Nanobody design against a PqqD family peptide modification chaperone from Eubacteriales

Target sequence: MNCIDKNLLLKVADGVRAREEEFGLLIVSKTTPAMSLNMDSKFVWNLIDGINTVGNIIDKVKVEYEADDVEENVYAILNGFMQLKLVHQAE

Starting nanobody: QVQLQESGGGLVQPGGSLRLSCSASGSISSIDSVGWYRQALGKQRELVANISSGGITRYIDSVKGRFTISRDNAKNMVYLQMNSLKPEDTAVYFCNAAIPALGTGAIQYLYWGQGTQVTVSS

A model of the two together, with the target as the first chain:
């Protein structure tokens, strides 16, 4: 399990764009195949705005899903975005 | 890698029908879902319909009741039956496959074929 510093700010990588779809989110870039996110990953993606810290994202997920035990799932989603180079730490 | 090839496009009058076919080959064992996108001239590519490996179908509202997606797993074929066609359905139709990027359905790579033209015109 790869925890992430809750004070960290994240941002979408340059050249990565997202578009709403009826059943998820379409991710496009010049350098990768297009990708789709399921509804849970879409919710987390839409919170990555350079303003929400990782801790803020976790808190908003708790409210939306009415669940307290979401940290591991949020870390898994955020780490997936970083592993695929869709998201990185803000400077 | 997945390879997709569409066929069945053509010119049809309003109210007519067409059946699109898509064959999948290559690394197909990991496909989560297959489906159809379309792109009209001057517009962004949009989802039309898809079908999961478990047989669950989804349609955008504008085609519900007119289009039917189906899958023949033995032949690795996906079909889009398009009935009651309208001029607004005119587009290039792309077969699409979704494959897990990290071994789960949370993030999926999307692959497309080259497209087949559907033109609905009187």
């Amino acid at each position: 399990m790869n925890c992430i510093d809750k004070n960290l700010l994240l941002k979408v990588a340059d050249g990565v764009r997202a578009r709403e779809e009826e059943f998820g989110l379409l991710i496009v870039s010049k350098t990768t195949p297009a990708m789709s996110l399921n509804m849970d990953s879409k919710f987390v993606w839409n919170l990555i705005d350079g303003i929400n810290t990782v801790g803020n994202i976790i808190d908003k997920v708790k409210v939306e899903y009415e669940a307290d035990d979401v940290e591991e799932n949020v870390y898994a989603i955020l780490n997936g975005f970083m592993q695929l180079k869709l998201v990185h730490q803000a400077e | 890698q997945v390879q997709l090839q569409e066929s069945g496009g053509g010119l049809v009058q309003p109210g007519g029908s067409l059946r699109l076919s898509c064959s999948a080959s290559g690394s197909i064992s990991s496909i989560d879902s297959v489906g159809w996108y379309r792109q009209a001239l001057g517009k962004q590519r949009e989802l039309v319909a898809n079908i999961s490996s478990g047989g669950i179908t989804r349609y955008i509202d504008s085609v519900k009741g007119r289009f039917t997606i189906s899958r023949d797993n033995a032949k690795n074929m996906v079909y889009l039956q398009m009935n009651s066609l309208k001029p607004e359905d005119t587009a290039v139709y792309f077969c699409n496959a979704a494959i897990p990027a990290l071994g789960t359905g949370a993030i999926q790579y999307l692959y497309w074929g080259q497209g087949t033209q559907v033109t609905v015109s009187s």

Residues are numbered sequentially along each chain, without an antibody numbering scheme. The nanobody's CDR3 runs alongside target residues Ala34 to Asn38 through backbone hydrogen bonds and reaches a helical surface around Gly80, Phe81 and Leu84. Its framework and CDR2 meet target Arg19, Glu21 and Phe23. All structures and binding effects here are computed, not measured, and could be mistaken.

Each mutant is compared with the parent, meaning the best design so far. Mutations are always in the nanobody.

I'd call methionine in place of Leu102, arginine in place of Tyr109 and phenylalanine in place of Leu110 a heavy loser for predicted binding. In the parent, Leu102 rests on target Gly80, Gln83 and Leu84, Tyr109 on Pro33 and Met35, and Leu110 on Ala34 through Ser36. The mutant cannot be placed reliably. Added charge and bulk may suit this largely nonpolar surface poorly, but the three effects cannot be separated.

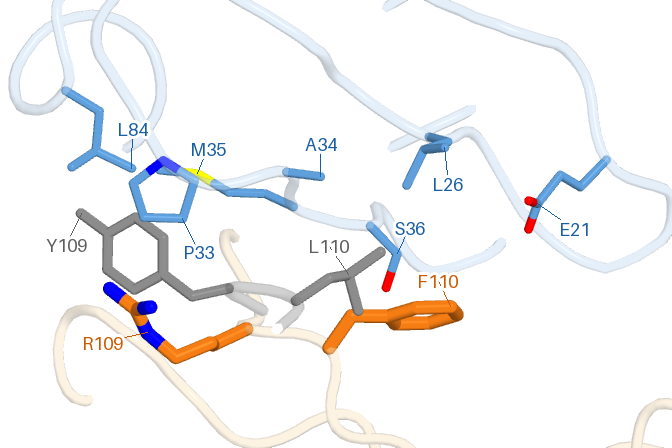
Phenylalanine in place of Leu110 and arginine in place of Tyr109 near target Pro33 to Ser36, with old side chains gray, new ones orange and target residues blue. In every panel, a dashed line is a polar contact in that particular model; the description keeps to bonds found in a majority of the models.

Glycine in place of Ala106 is evaluated next, and the predicted effect on binding is neutral. Glycine keeps the backbone hydrogen bond with target Asn38 and adds one to Ser41. Neither bond needs a side chain at 106, which may be why the methyl group is dispensable.

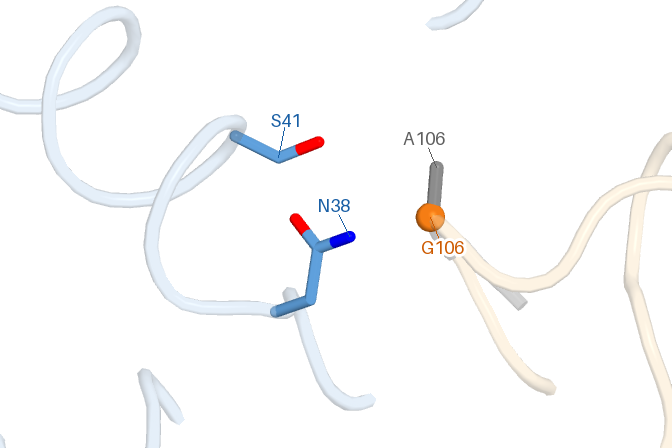
Glycine in place of Ala106, with target Asn38 and Ser41.

With leucine in place of Val34, predicted engagement with the target intensifies. This CDR1 position makes no lasting target contact with either side chain, so its contacts do not explain the gain. The larger leucine might improve packing within the nanobody. This mutant becomes the parent.

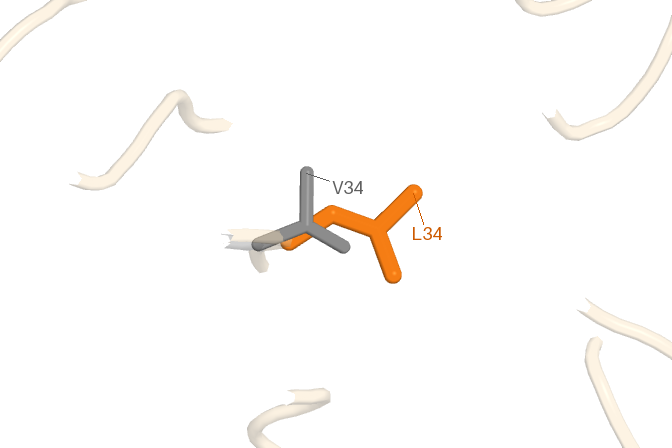
Leucine in place of Val34, with no target residue close enough to draw.

I'd call tyrosine in place of Ala106 neutral for predicted binding. The backbone bond with target Asn38 persists, another forms to Ser41, and the ring settles against Ser41 and Ile77. There is evidently room for a large side chain, but filling it brings no clear benefit here, and the parent keeps alanine.

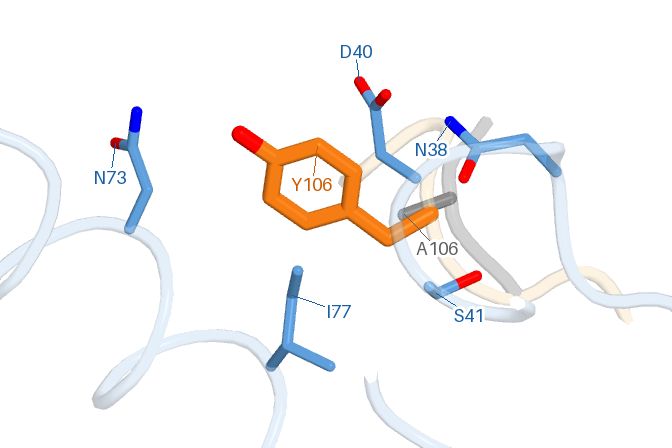
Tyrosine in place of Ala106, with target Asn38, Ser41 and Ile77.

For threonine in place of Leu110, the computed call is strongly unfavorable. Threonine keeps the backbone pairing with target Ala34 and adds a side-chain hydrogen bond to that backbone, but stops packing against the residue. Nanobody Ala106 gains a bond to Ser41, while framework Gln44 and Ile60 lose their packing on target Arg19 and Glu22. A short polar side chain probably cannot replace leucine's nonpolar cover of the target strand.

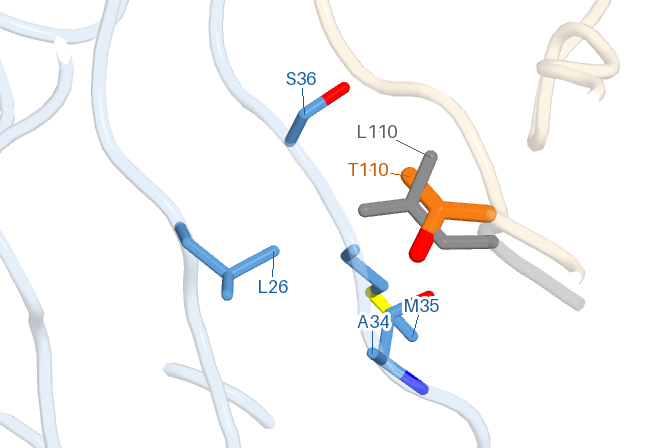
Threonine in place of Leu110, with target Leu26, Ala34, Met35 and Ser36.

The mutant with valine in place of Ala101, methionine in place of Leu110 and histidine in place of Tyr111 likely engages the target less well. Valine still touches target Leu84, and methionine preserves leucine's contacts, but histidine gives up tyrosine's packing on Pro33. Nanobody Asp61 loses a backbone bond to Glu22, while Ala106 gains one to Ser41. The lost ring contact is a plausible cause, though it is not tested alone.

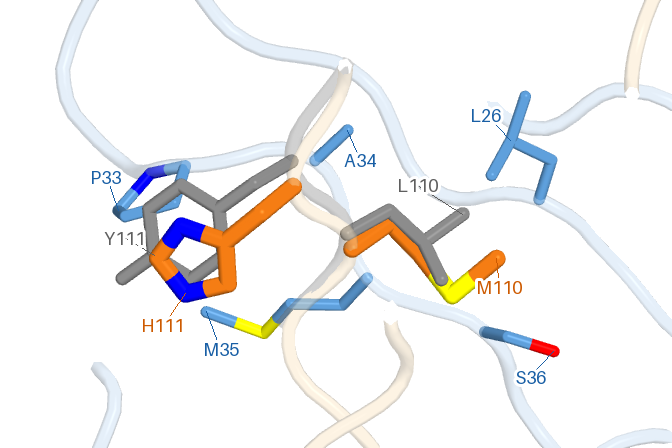
Methionine in place of Leu110 and histidine in place of Tyr111, with target Pro33 to Ser36.

I'd call threonine in place of Arg58 with glutamate in place of Tyr111 a major loser for predicted binding. Arg58, in CDR2, lies against target Phe23, and Tyr111 against Pro33; neither replacement holds a contact. The framework also loses hydrogen bonds from Tyr37 to target Glu21 and from Arg45 to Arg19, along with Ile60's packing on Glu22. Removing a positive charge and adding a negative one may be costly for a binder that meets an acidic loop.

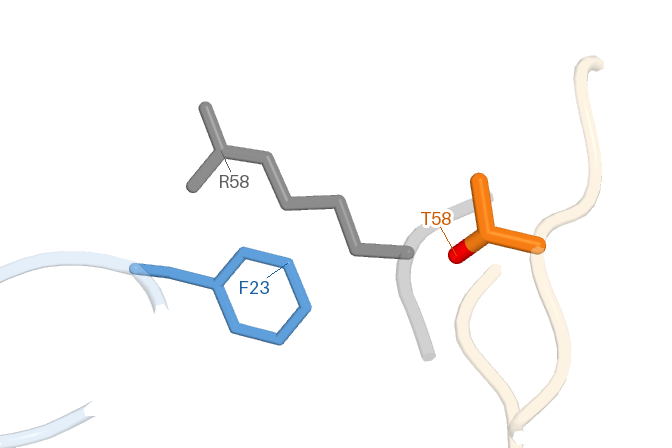
Threonine in place of Arg58, with target Phe23.

For glycine in place of Leu102, tyrosine in place of Ala106 and glutamine in place of Tyr109, the prediction is favorable. Glycine only grazes the target helix where leucine pressed on Gly80 and Leu84. Tyr106 retains the Asn38 backbone bond, lies against Asp40 and Ile77, and hydrogen bonds to Ser41 and Asn73. Gln109 keeps the contacts with Pro33 and Met35, and nanobody Asp61 now packs against Glu22. Since tyrosine alone was neutral, the gain presumably involves the other mutations, perhaps through a more flexible loop. All three carry forward.

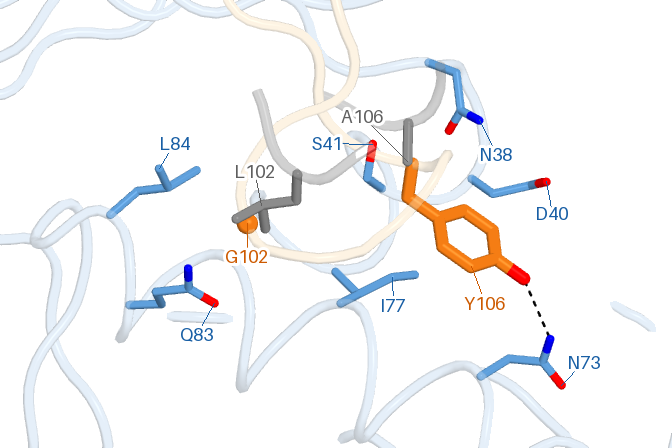
Tyrosine in place of Ala106 and glycine in place of Leu102, with target Asp40, Asn73, Ile77 and Leu84.

With phenylalanine in place of Tyr106 and valine in place of Leu110, engagement is expected to fade. Phenylalanine still lies against target Asp40 and Ile77 but has no hydroxyl to bond with Asn73. The Asn38 backbone bond also goes, as does nanobody Asp61's packing on Glu22. Valine touches the same residues as leucine with less nonpolar surface. Either mutation could be responsible.

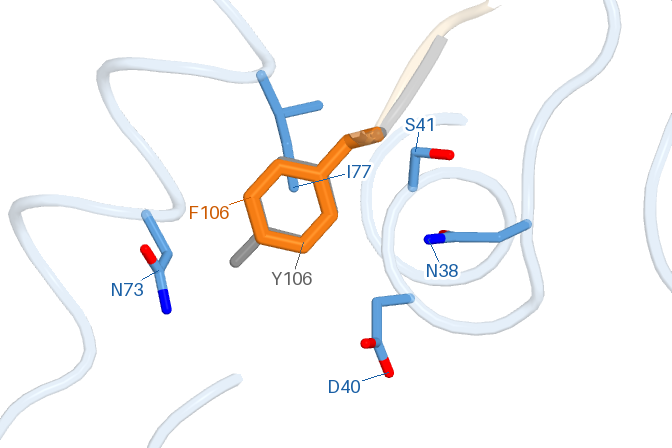
Phenylalanine in place of Tyr106, with target Asn38, Asp40, Asn73 and Ile77.

I'd call glutamate in place of Gly105 with leucine in place of Gln108 a winner for predicted binding. Gly105 only brushes target Asn38, and glutamate finds no stable partner. Leu108 keeps glutamine's backbone pairing with Ser36, while nanobody Tyr106 loses its own with Asn38. These contacts do not account for the improvement, and neither mutation can be credited alone. Both join the parent.

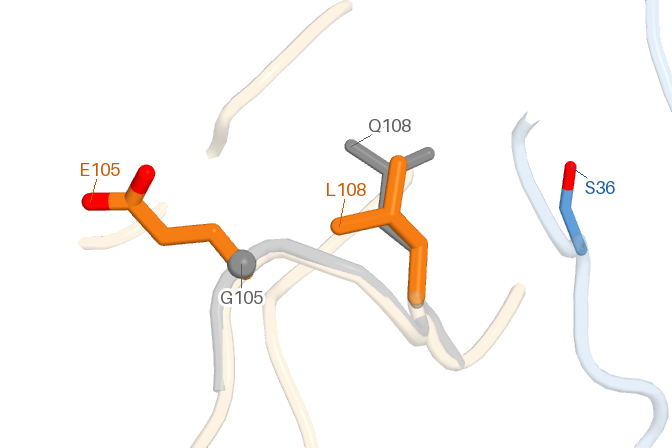
Leucine in place of Gln108 and glutamate in place of Gly105, with target Ser36.

Aspartate in place of Thr104 with isoleucine in place of Tyr106 is evaluated as strongly unfavorable for predicted binding. Aspartate sits against target Ala76, which threonine scarcely reaches. Isoleucine keeps only the Ile77 contact, giving up Asp40, Ser41 and Asn73. Its branching close to the backbone may hinder the loop, and a carboxylate gains little from a nonpolar neighbor.

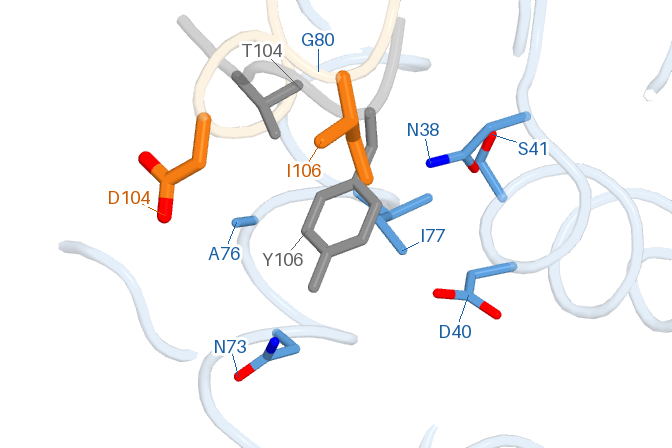
Isoleucine in place of Tyr106 and aspartate in place of Thr104, with target Asp40, Asn73, Ala76 and Ile77.

The mutant with proline in place of Gly102 and asparagine in place of Leu108 likely loses much of its engagement. Proline gains a backbone hydrogen bond to target Gln83, which glycine only skims, and asparagine keeps the Ser36 pairing. However, nanobody Tyr106 trades its packing on Asp40 and Asn73 for Ala76. Proline's rigidity may reshape the loop, although asparagine could also contribute.

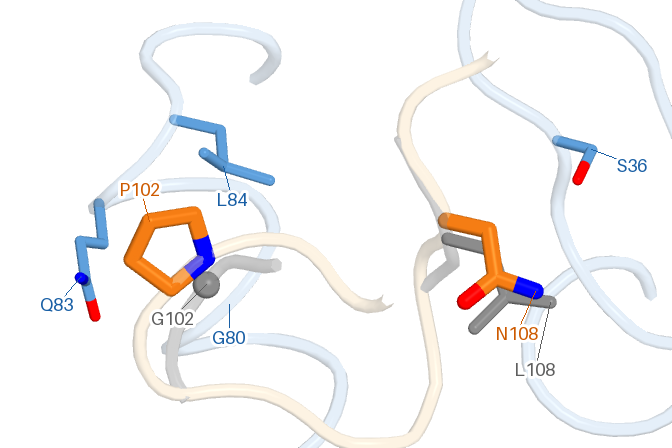
Asparagine in place of Leu108 and proline in place of Gly102, with target Ser36, Gly80, Gln83 and Leu84.

I'd call proline in place of Arg58, alanine in place of Ile107 and isoleucine in place of Leu110 a severe loser for predicted binding. No dependable bound arrangement emerges. In the parent, Ile107 nestles among target Met35, Leu37, Gly80, Phe81 and Leu84, a hydrophobic pocket that alanine would leave largely empty. The other mutations could also disturb the contacts with Phe23 and with Ala34 through Ser36, so the blame cannot be assigned.

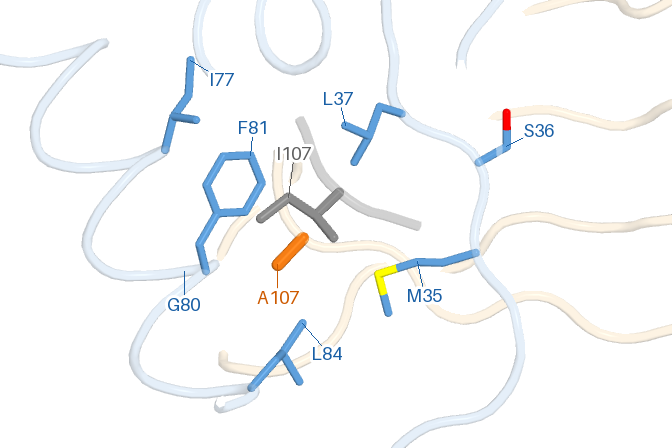
Alanine in place of Ile107, with target Met35, Leu37, Phe81 and Leu84.

For glutamine in place of Tyr106 with phenylalanine in place of Leu108, the computed call is neutral. Glutamine leaves target Asp40 and Asn73 but keeps Ser41 and Ile77, and bonds to Asn38 through both backbone and side chain. Phenylalanine adds packing to the Ser36 pairing, while nanobody Ile107 slips away from Met35 and Leu84. Gains and losses seem to cancel, and the parent stays.

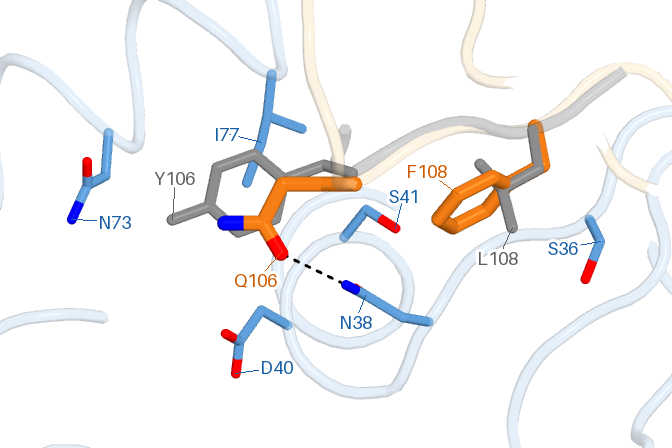
Glutamine in place of Tyr106 and phenylalanine in place of Leu108, with target Ser36, Asn38, Ser41 and Ile77.

With serine in place of Ala101, isoleucine in place of Tyr106 and lysine in place of Leu108, engagement is predicted to fall sharply. The mutant has no trustworthy placement, so its contacts are unknown. Serine would put a hydroxyl where alanine meets target Leu84, isoleucine lacks tyrosine's means of bonding to Asn73, and lysine brings a charge beside Ser36. Any of these could matter.

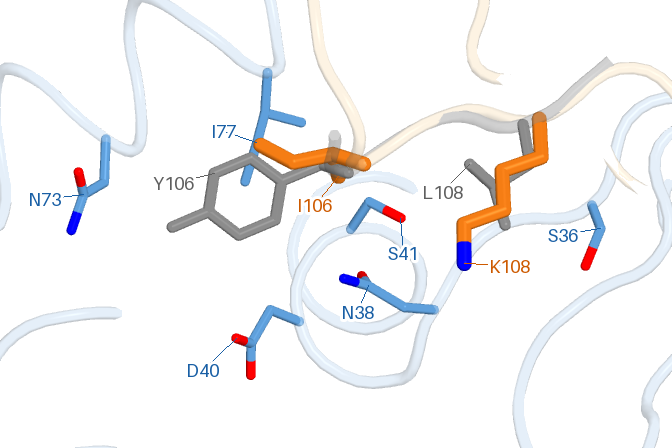
Isoleucine in place of Tyr106 and lysine in place of Leu108, with target Ser36, Asp40, Asn73 and Ile77.

I'd call asparagine in place of Gly102, phenylalanine in place of Tyr106 and lysine in place of Leu108 a big loser for predicted binding. Asparagine, like glycine, hardly reaches the target helix, and lysine keeps the Ser36 pairing. Phenylalanine regains the Asn38 backbone bond but moves from Asp40 and Asn73 toward Ser41 and Ala76. The missing Asn73 hydrogen bond may contribute, but the neutral glutamine mutant also lacks it, so it is unlikely to explain everything.

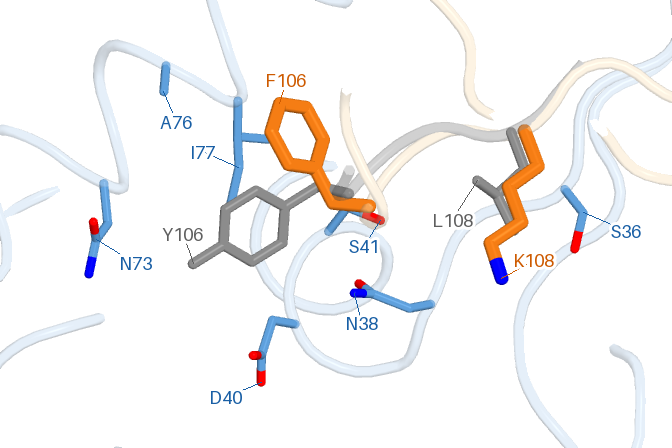
Phenylalanine in place of Tyr106 and lysine in place of Leu108, with target Ser36, Asn38, Ala76 and Ile77.

The best design carries Leu34, Gly102, Glu105, Tyr106, Leu108 and Gln109. It is predicted to bind far better than the starting nanobody, with a confidently modelled interface.

Final nanobody: QVQLQESGGGLVQPGGSLRLSCSASGSISSIDSLGWYRQALGKQRELVANISSGGITRYIDSVKGRFTISRDNAKNMVYLQMNSLKPEDTAVYFCNAAIPAGGTEYILQLYWGQGTQVTVSS

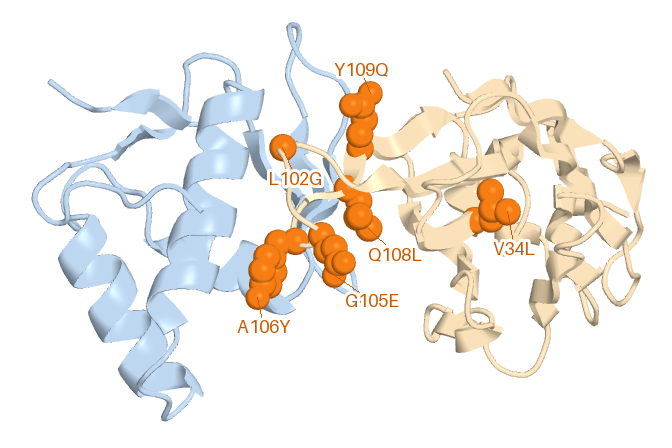
The whole final complex, with the target pale blue, the nanobody pale orange and side chains that differ from the start as orange spheres.

The predictions favor a CDR3 that pairs its backbone with target Ala34 and Ser36, sets Ile107 into the hydrophobic pocket around Met35, Leu37 and Phe81, and covers the strand with Leu110. Small Ala101 meets target Leu84, and glutamine suffices at 109 against Pro33 and Met35. At 106, tyrosine reaches target Asp40, Asn73 and Ile77, though other side chains are tolerated. The best combination also has flexible glycine at 102, glutamate at 105 and nonpolar leucine at 108. Outside CDR3, the predictions favor leucine at 34 and keeping Tyr37 against target Glu21, Gln44 and Arg45 against Arg19, and Leu47 and Arg58 against Phe23.

The clearest thing to avoid is a short polar residue at 110, where every mutant that replaces leucine fares worse. Shrinking Ile107, replacing Arg58 or Tyr111, proline at 102, isoleucine or phenylalanine at 106, and lysine or asparagine at 108 also accompany predicted losses, but only in combinations, so those warnings are less certain.